# Side-chain swaps in a minibinder against a Pseudoclavibacter redoxin

Target, a redoxin domain-containing protein from Pseudoclavibacter: MITTLPPFALPDQFGAVVRREDLAGPICLVFYPHAFTPVCTGELDRLAAAHDRFHAAGVHLLAASTDPVSALAAWHRATPRPFPLLSDFWPHGALAAACEAFDPATGDARRVSLWADADGRVVDRVSSPAGSPRPGEWYERMLRAASPAAQPRAGTPPTGASEAAPAGAPGGPGRI

Starting minibinder, 65 residues: NEYSELGKYFKEIVEDLGIHLKKAKKAGKLEEPYKYILNKYSEFFEENPKAKKKLEEKYKKIKKQ

Predicted structure:
Amino acid sequence: MITTLPPFALPDQFGAVVRREDLAGPICLVFYPHAFTPVCTGELDRLAAAHDRFHAAGVHLLAASTDPVSALAAWHRATPRPFPLLSDFWPHGALAAACEAFDPATGDARRVSLWADADGRVVDRVSSPAGSPRPGEWYERMLRAASPAAQPRAGTPPTGASEAAPAGAPGGPGRI
Amino acid sequence: NEYSELGKYFKEIVEDLGIHLKKAKKAGKLEEPYKYILNKYSEFFEENPKAKKKLEEKYKKIKKQ
Repeated sequence: MITTLPPFALPDQFGAVVRREDLAGPICLVFYPHAFTPVCTGELDRLAAAHDRFHAAGVHLLAASTDPVSALAAWHRATPRPFPLLSDFWPHGALAAACEAFDPATGDARRVSLWADADGRVVDRVSSPAGSPRPGEWYERMLRAASPAAQPRAGTPPTGASEAAPAGAPGGPGRI
Repeated sequence: NEYSELGKYFKEIVEDLGIHLKKAKKAGKLEEPYKYILNKYSEFFEENPKAKKKLEEKYKKIKKQ
């Protein structure tokens, strides 16, 4: 199992290059096999509904698949999500492979999520088989560990509202 | 289905896939990436046969280069 998040420079759904070295703070990197499929859609929708909590914890939430940028752009236009969808298409699956999240039989990324601290150390990972969503409790545990207090002690709240952060709470009593 | 909605953008998708096939050809591995694309997006191509035809035309052009 890898212990350090590898470097990367991959385009997101807008064609903007997201570089590992430009991301200050912890990273939650969510690999998934295929845009537009029901399980992946449901998983990313739950993460989108919880995005305010990632932002408040200072965590960069990123999703990655081996879809081309244009497919991710179309997926975003159909269902906007407030985090980058990275295209690991060229070199094909290189980031997924470096993270032990590439399936050579299918050529797709596996359902693997990695949590890296601010120094890039991988502190935990979770996976699920094809057709099964990753357990939301894993994300809840990781967020809880990254959030030692609900707000800074000096009374300054996290300032993630520059892009009109989503309402943030998961719908109803549900969790990730 | 979701691939019907994706069909609204088929020209952009096919152009992008063609760019990736050109890169694969330069790396000496055209056939494997082409088969992958056909398999991964088989349902999309069933719902959008013009997109499949356009990709096949791009592949044939790239193969001859």

The site combined a helical stretch of the target, from Val69 to Ala78, with loops bearing aromatic residues (His34, Phe36, Phe89, Trp90) and acidic ones (Asp67, Asp108). Every structure and binding effect described here was computed, not measured. Each design was made from, and compared with, the working design, meaning the best sequence up to that point.

## 1. E2N + D16E

Computed binding went up, and both swaps were kept. In binder helix 2, Glu16 preserved the aspartate's hydrogen bonds to target Ser70 and the Val69 and Ser70 backbone, while its longer chain now rested against Pro68 and Val69. That packing may have outweighed the hydrogen bond lost between binder position 2 and the target's Thr37 backbone.

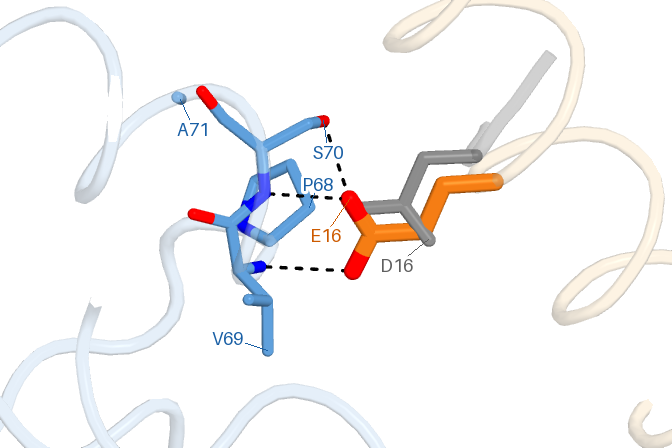
D16E, with the old side chain gray, the new one orange, and target Pro68, Val69, Ser70 and Ala71 blue. These views use one predicted model apiece and draw its polar contacts as dashes; only those that persist from model to model count as bonds in the text.

## 2. N2W + E16M

Computed binding went down sharply, leaving no reliable model of the complex. Methionine could not reproduce the hydrogen bonds from binder Glu16 to target Val69 and Ser70, a plausible cause. Tryptophan also added bulk where binder Asn2 had only grazed target Phe36.

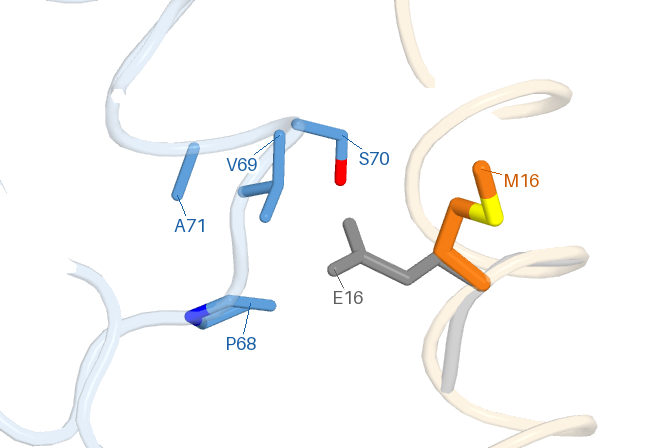
E16M laid onto the working design's pose, beside target Pro68 to Ala71.

## 3. E12Q + E16V

This pair sent computed binding far down, and the binder's placement became uncertain. Binder Glu12 had scarcely reached target Ser70, whereas Glu16 had hydrogen-bonded to it. The short, nonpolar valine was therefore the likelier culprit.

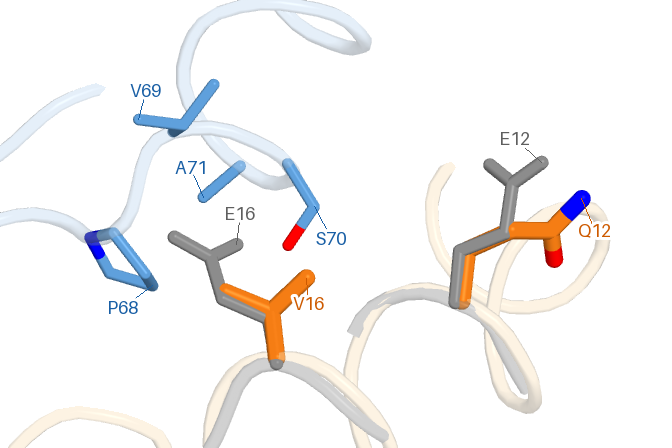
E12Q + E16V superimposed on the working design's pose, near target Val69 and Ser70.

## 4. E5P + E16D

Computed binding went down. Binder Asp16 retained the hydrogen bonds but gave up the packing against target Pro68 and Val69, consistent with a preference for glutamate's reach. Binder Pro5 touched target Phe36 as well as Ala78, although proline may have strained helix 1.

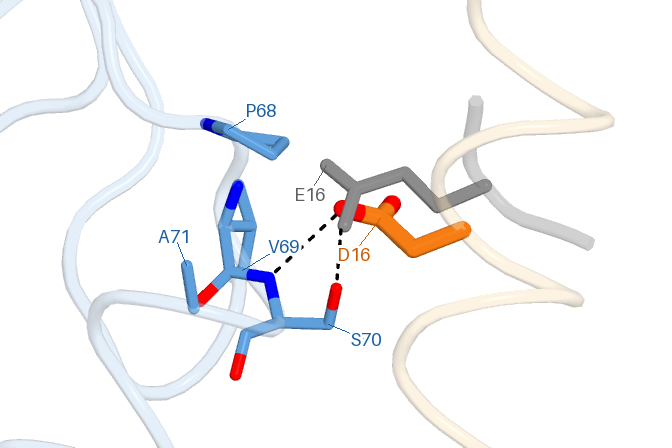
E16D beside target Pro68, Val69 and Ser70.

## 5. L6I + A27P

The swaps drove computed binding steeply down. Binder Ile6 stayed against target Phe36 but lost leucine's contact with Ala71, and binder position 27 lost its light touch on target Trp90. Proline lacks the backbone NH that helices rely on, so it may also have distorted helix 2.

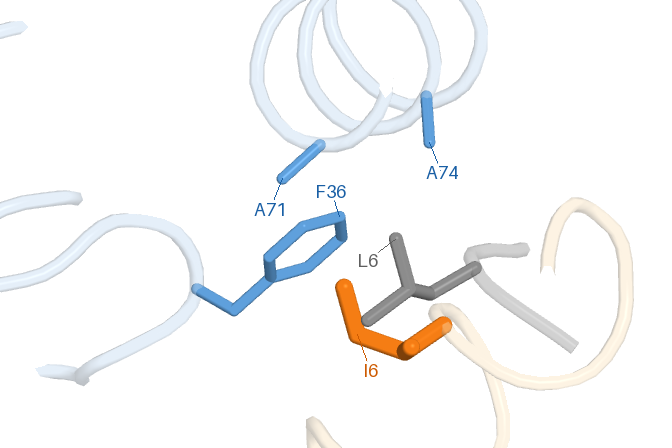
L6I among target Phe36, Ala71 and Ala74.

## 6. Y3A + A24L

Computed binding went far down, with no dependable bound arrangement. Alanine removed the binder's Tyr3 ring, which had lain against target Phe36. Leucine enlarged binder position 24 at the edge of target Trp90, so lost packing, crowding or both could have been responsible.

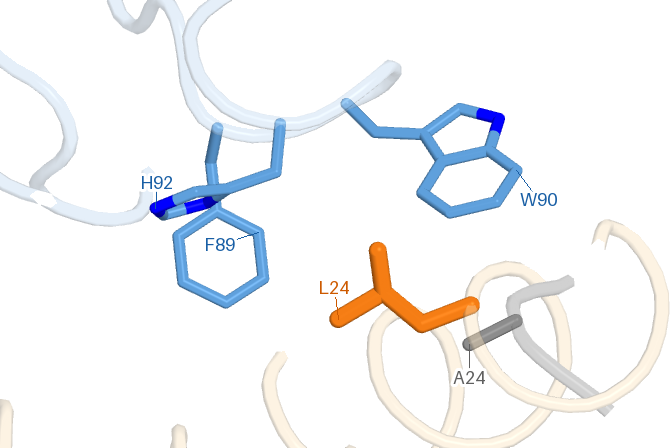
A24L laid onto the working design's pose, near target Phe89, Trp90 and His92.

## 7. E16G + Y36F

Here computed binding went down heavily, and the binder could not be placed with confidence. Glycine removed the binder carboxylate that had engaged target Val69 and Ser70. In binder helix 3, Tyr36 had hydrogen-bonded to target Thr66, Asp108 and the Gly107 backbone, and phenylalanine lacked its hydroxyl. Two polar anchors were probably lost together.

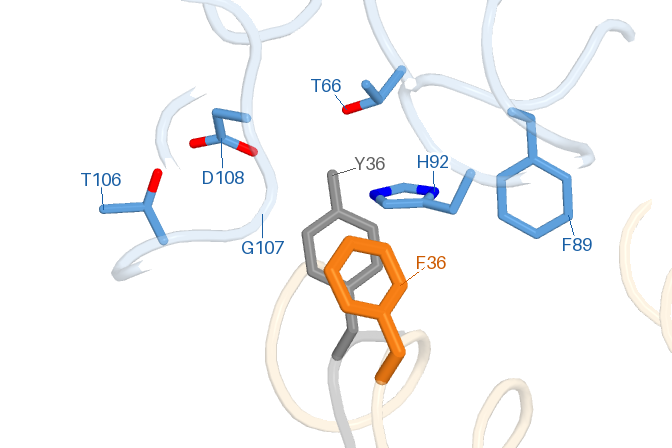
Y36F among target Thr66, Phe89, His92, Gly107 and Asp108.

## 8. E12I + E16Q

Computed binding went down by a wide margin, and no credible complex emerged. Glutamine resembles glutamate in size and can still hydrogen-bond, which suggested that binder position 16 needed its charge. An acid generally suits the exposed backbone NH groups at a helix start, such as target Val69 and Ser70. Binder Ile12 may also have contributed.

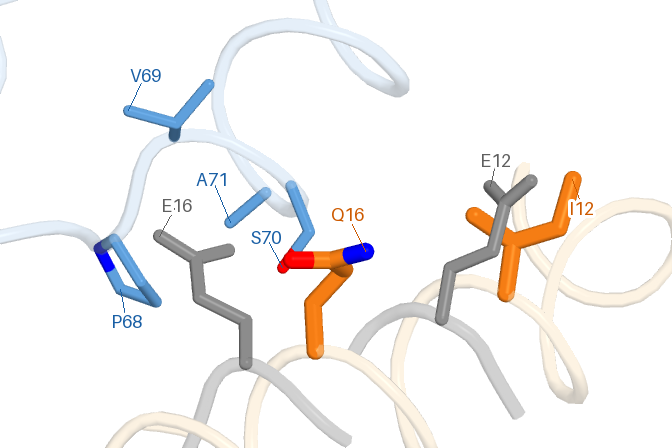
E12I + E16Q near target Pro68 to Ala71.

## 9. Y3N + Y41F

Together these took computed binding far down. Binder Asn3 lost the contact with target Phe36. Binder Phe41 still met target Pro68, but no longer touched His34 or, lacking a hydroxyl, bonded to Asp67. Binder Tyr36 also lost its bonds to target Thr66 and Asp108, hinting that these polar contacts were interdependent.

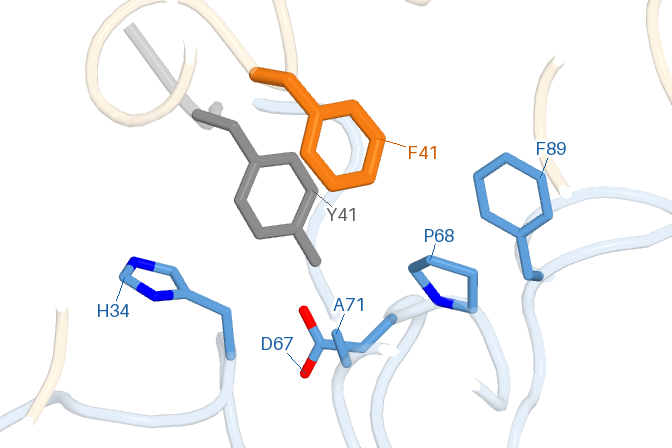
Y41F beside target His34, Asp67 and Pro68.

## 10. E5R + K40F

Computed binding went down steeply, and the pose was unresolved. Binder Lys40 had formed salt bridges with target Asp67 and Asp108 and a hydrogen bond to the target's Pro33 backbone, none of which a phenyl ring could supply. The simultaneous charge reversal at binder position 5, beside target Ala78, may have added to the loss.

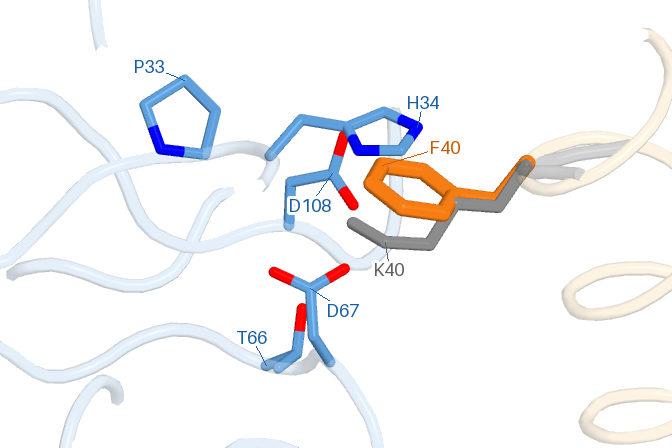
K40F overlaid on the working design's pose, among target Pro33, His34, Asp67 and Asp108.

## 11. L6Y + K40F

Again computed binding went far down without a trustworthy pose. Tyrosine added bulk where binder Leu6 had met target Phe36 and Ala71. Because K40F was shared with design 10, leaving the target's aspartates without their positive partner was the simplest common explanation.

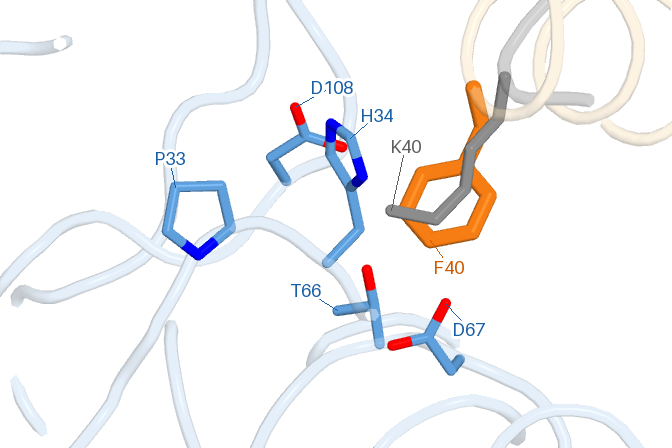
K40F near target His34, Thr66, Asp67 and Asp108.

## 12. G18A + H20G

Computed binding went up, and both swaps entered the working design. Local contacts did not explain this: binder Ala18 made no lasting target contact, and Gly20 gave up most of histidine's packing against target Phe89 and Trp90. Alanine may have steadied helix 2. Elsewhere, binder Tyr36 traded some contacts, including target Thr66 and Phe89, for Phe102 and Pro104.

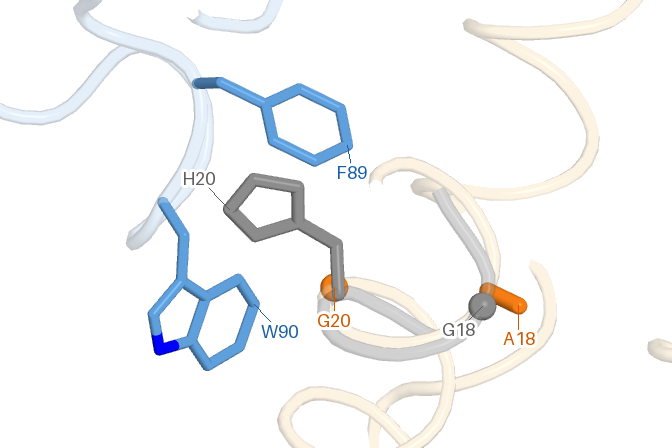
G18A + H20G with target Phe89 and Trp90.

## 13. Y3R + L6Y

With these swaps, computed binding went down sharply. Binder Tyr6 reached target Phe36 and Ala71 as leucine had, but binder Arg3 found no stable partner. Losing the Tyr3 ring from the target's Phe36 surface was thus the more visible explanation.

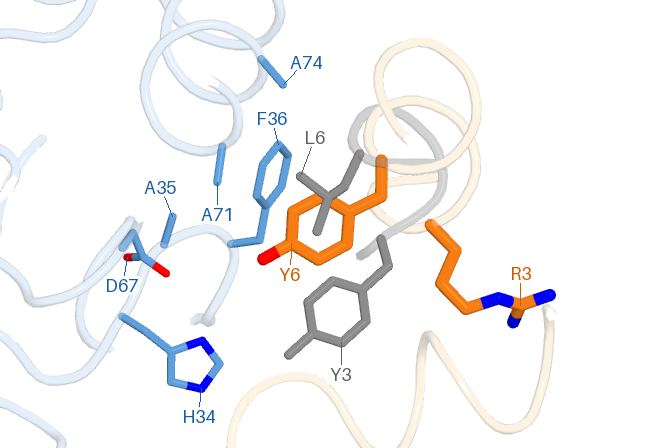
Y3R + L6Y near target His34, Phe36, Ala71 and Ala74.

## 14. Y3R + Y36E

Computed binding went far down, and the docking became unreliable. Besides repeating Y3R, this design removed the binder ring that had nestled among target His92, Phe102, Pro104, Thr106 and Gly107. Glutamate probably filled that space poorly and may have been repelled by target Asp108.

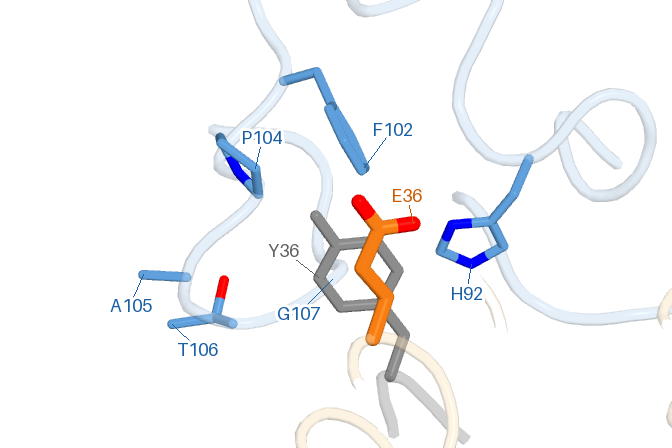
Y36E among target His92, Phe102, Pro104 and Gly107.

## 15. E12I + K40Y

The pair pushed computed binding far down, with no convincing placement of the binder. Tyrosine offered a hydroxyl but no positive charge for target Asp67 and Asp108. This fitted a need for binder Lys40, though E12I had also featured in an earlier large loss.

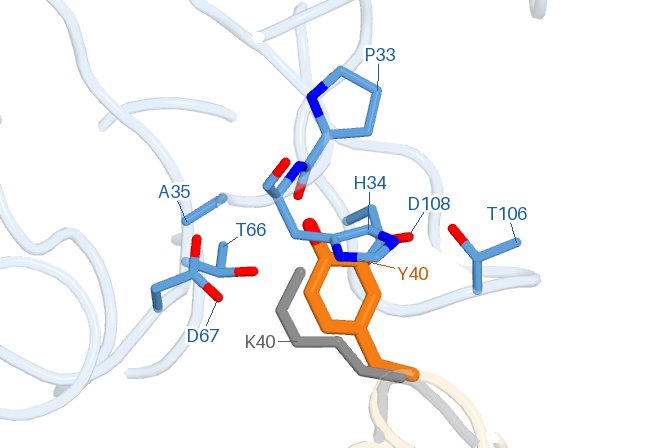
K40Y laid onto the working design's pose, among target His34, Thr66, Asp67 and Asp108.

## 16. E5W + L6E

Computed binding went down heavily, leaving the bound geometry in doubt. Glutamate put a charge where binder Leu6 had covered nonpolar target Phe36 and Ala71, probably at a cost in desolvation. Binder Trp5 may also have been too large beside target Ala74 and Ala78.

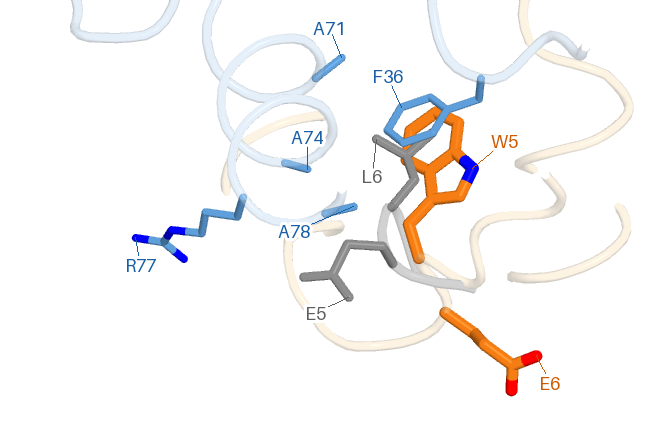
E5W + L6E near target Phe36, Ala71, Ala74 and Ala78.

## 17. E12Q + A24E

This design took computed binding steeply down. The swapped residues' contacts offered no explanation, since binder Gln12 still brushed target Ser70 and binder Glu24 still leaned on target Trp90. Binder Tyr36 did lose its hold on target Phe102 and Pro104, suggesting an indirect effect.

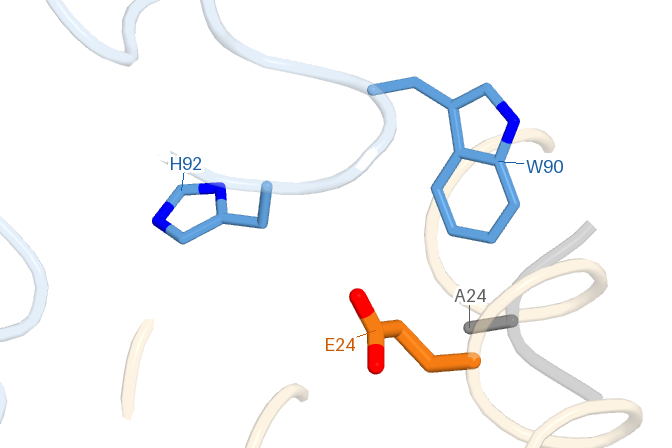
A24E beside target Trp90 and His92.

## 18. Y9K + L17I

Computed binding went up strongly, and both swaps were kept. Their own contacts looked unfavorable: binder Lys9 replaced tyrosine's hydrogen bond and packing at target Arg77 with a like charge, and binder Ile17 left target Pro68 and only skimmed Phe89. The gain may have come from resettling, as binder Glu5 newly engaged target Arg77 and binder Asn1 reached target Phe36.

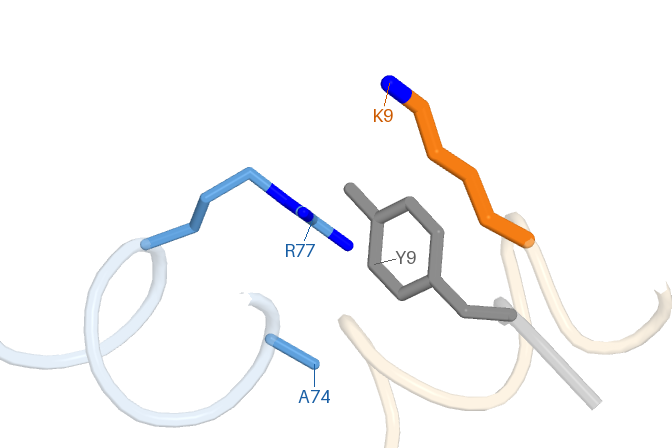
Y9K beside target Ala74 and Arg77.

## The best design

Design 18 was the best overall, carrying E2N + Y9K + D16E + L17I + G18A + H20G. Its computed binding was far above that of the start, and its interface was modelled with confidence.

Final sequence: NNYSELGKKFKEIVEEIAIGLKKAKKAGKLEEPYKYILNKYSEFFEENPKAKKKLEEKYKKIKKQ

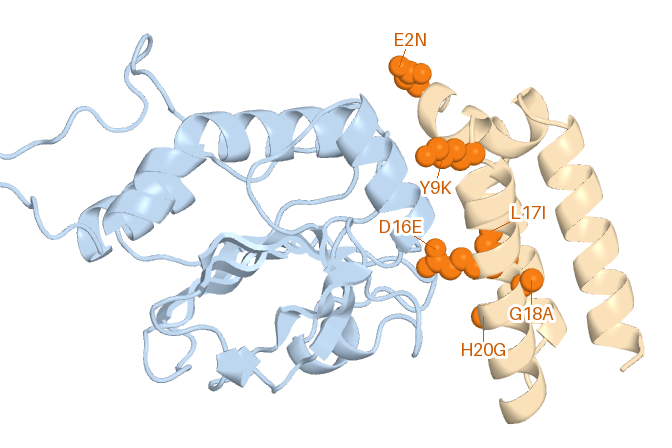
The final complex, with the target pale blue, the binder pale orange and side chains that differ from the start as orange spheres.

## What the target wants

All swaps came in pairs, so preferences at single positions remain inferences. The predictions favored two polar anchors. One was an acid at binder position 16, preferably glutamate, against target Val69 and Ser70. The other lay in binder helix 3, where Lys40 bridged target Asp67 and Asp108, supported by the rings and hydroxyls of binder Tyr36 and Tyr41. Binder Tyr3 and Leu6 were favored as nonpolar cover for target Phe36. The binder pairs Ala18 with Gly20 and Lys9 with Ile17 were also preferred, for reasons their own contacts did not reveal.

The predictions argued against uncharged residues at binder position 16, aromatics at 40, and replacing the tyrosines at 3, 36 or 41. More tentatively, they disfavored proline in the binder's helices, a charge at position 6 and larger side chains at position 24.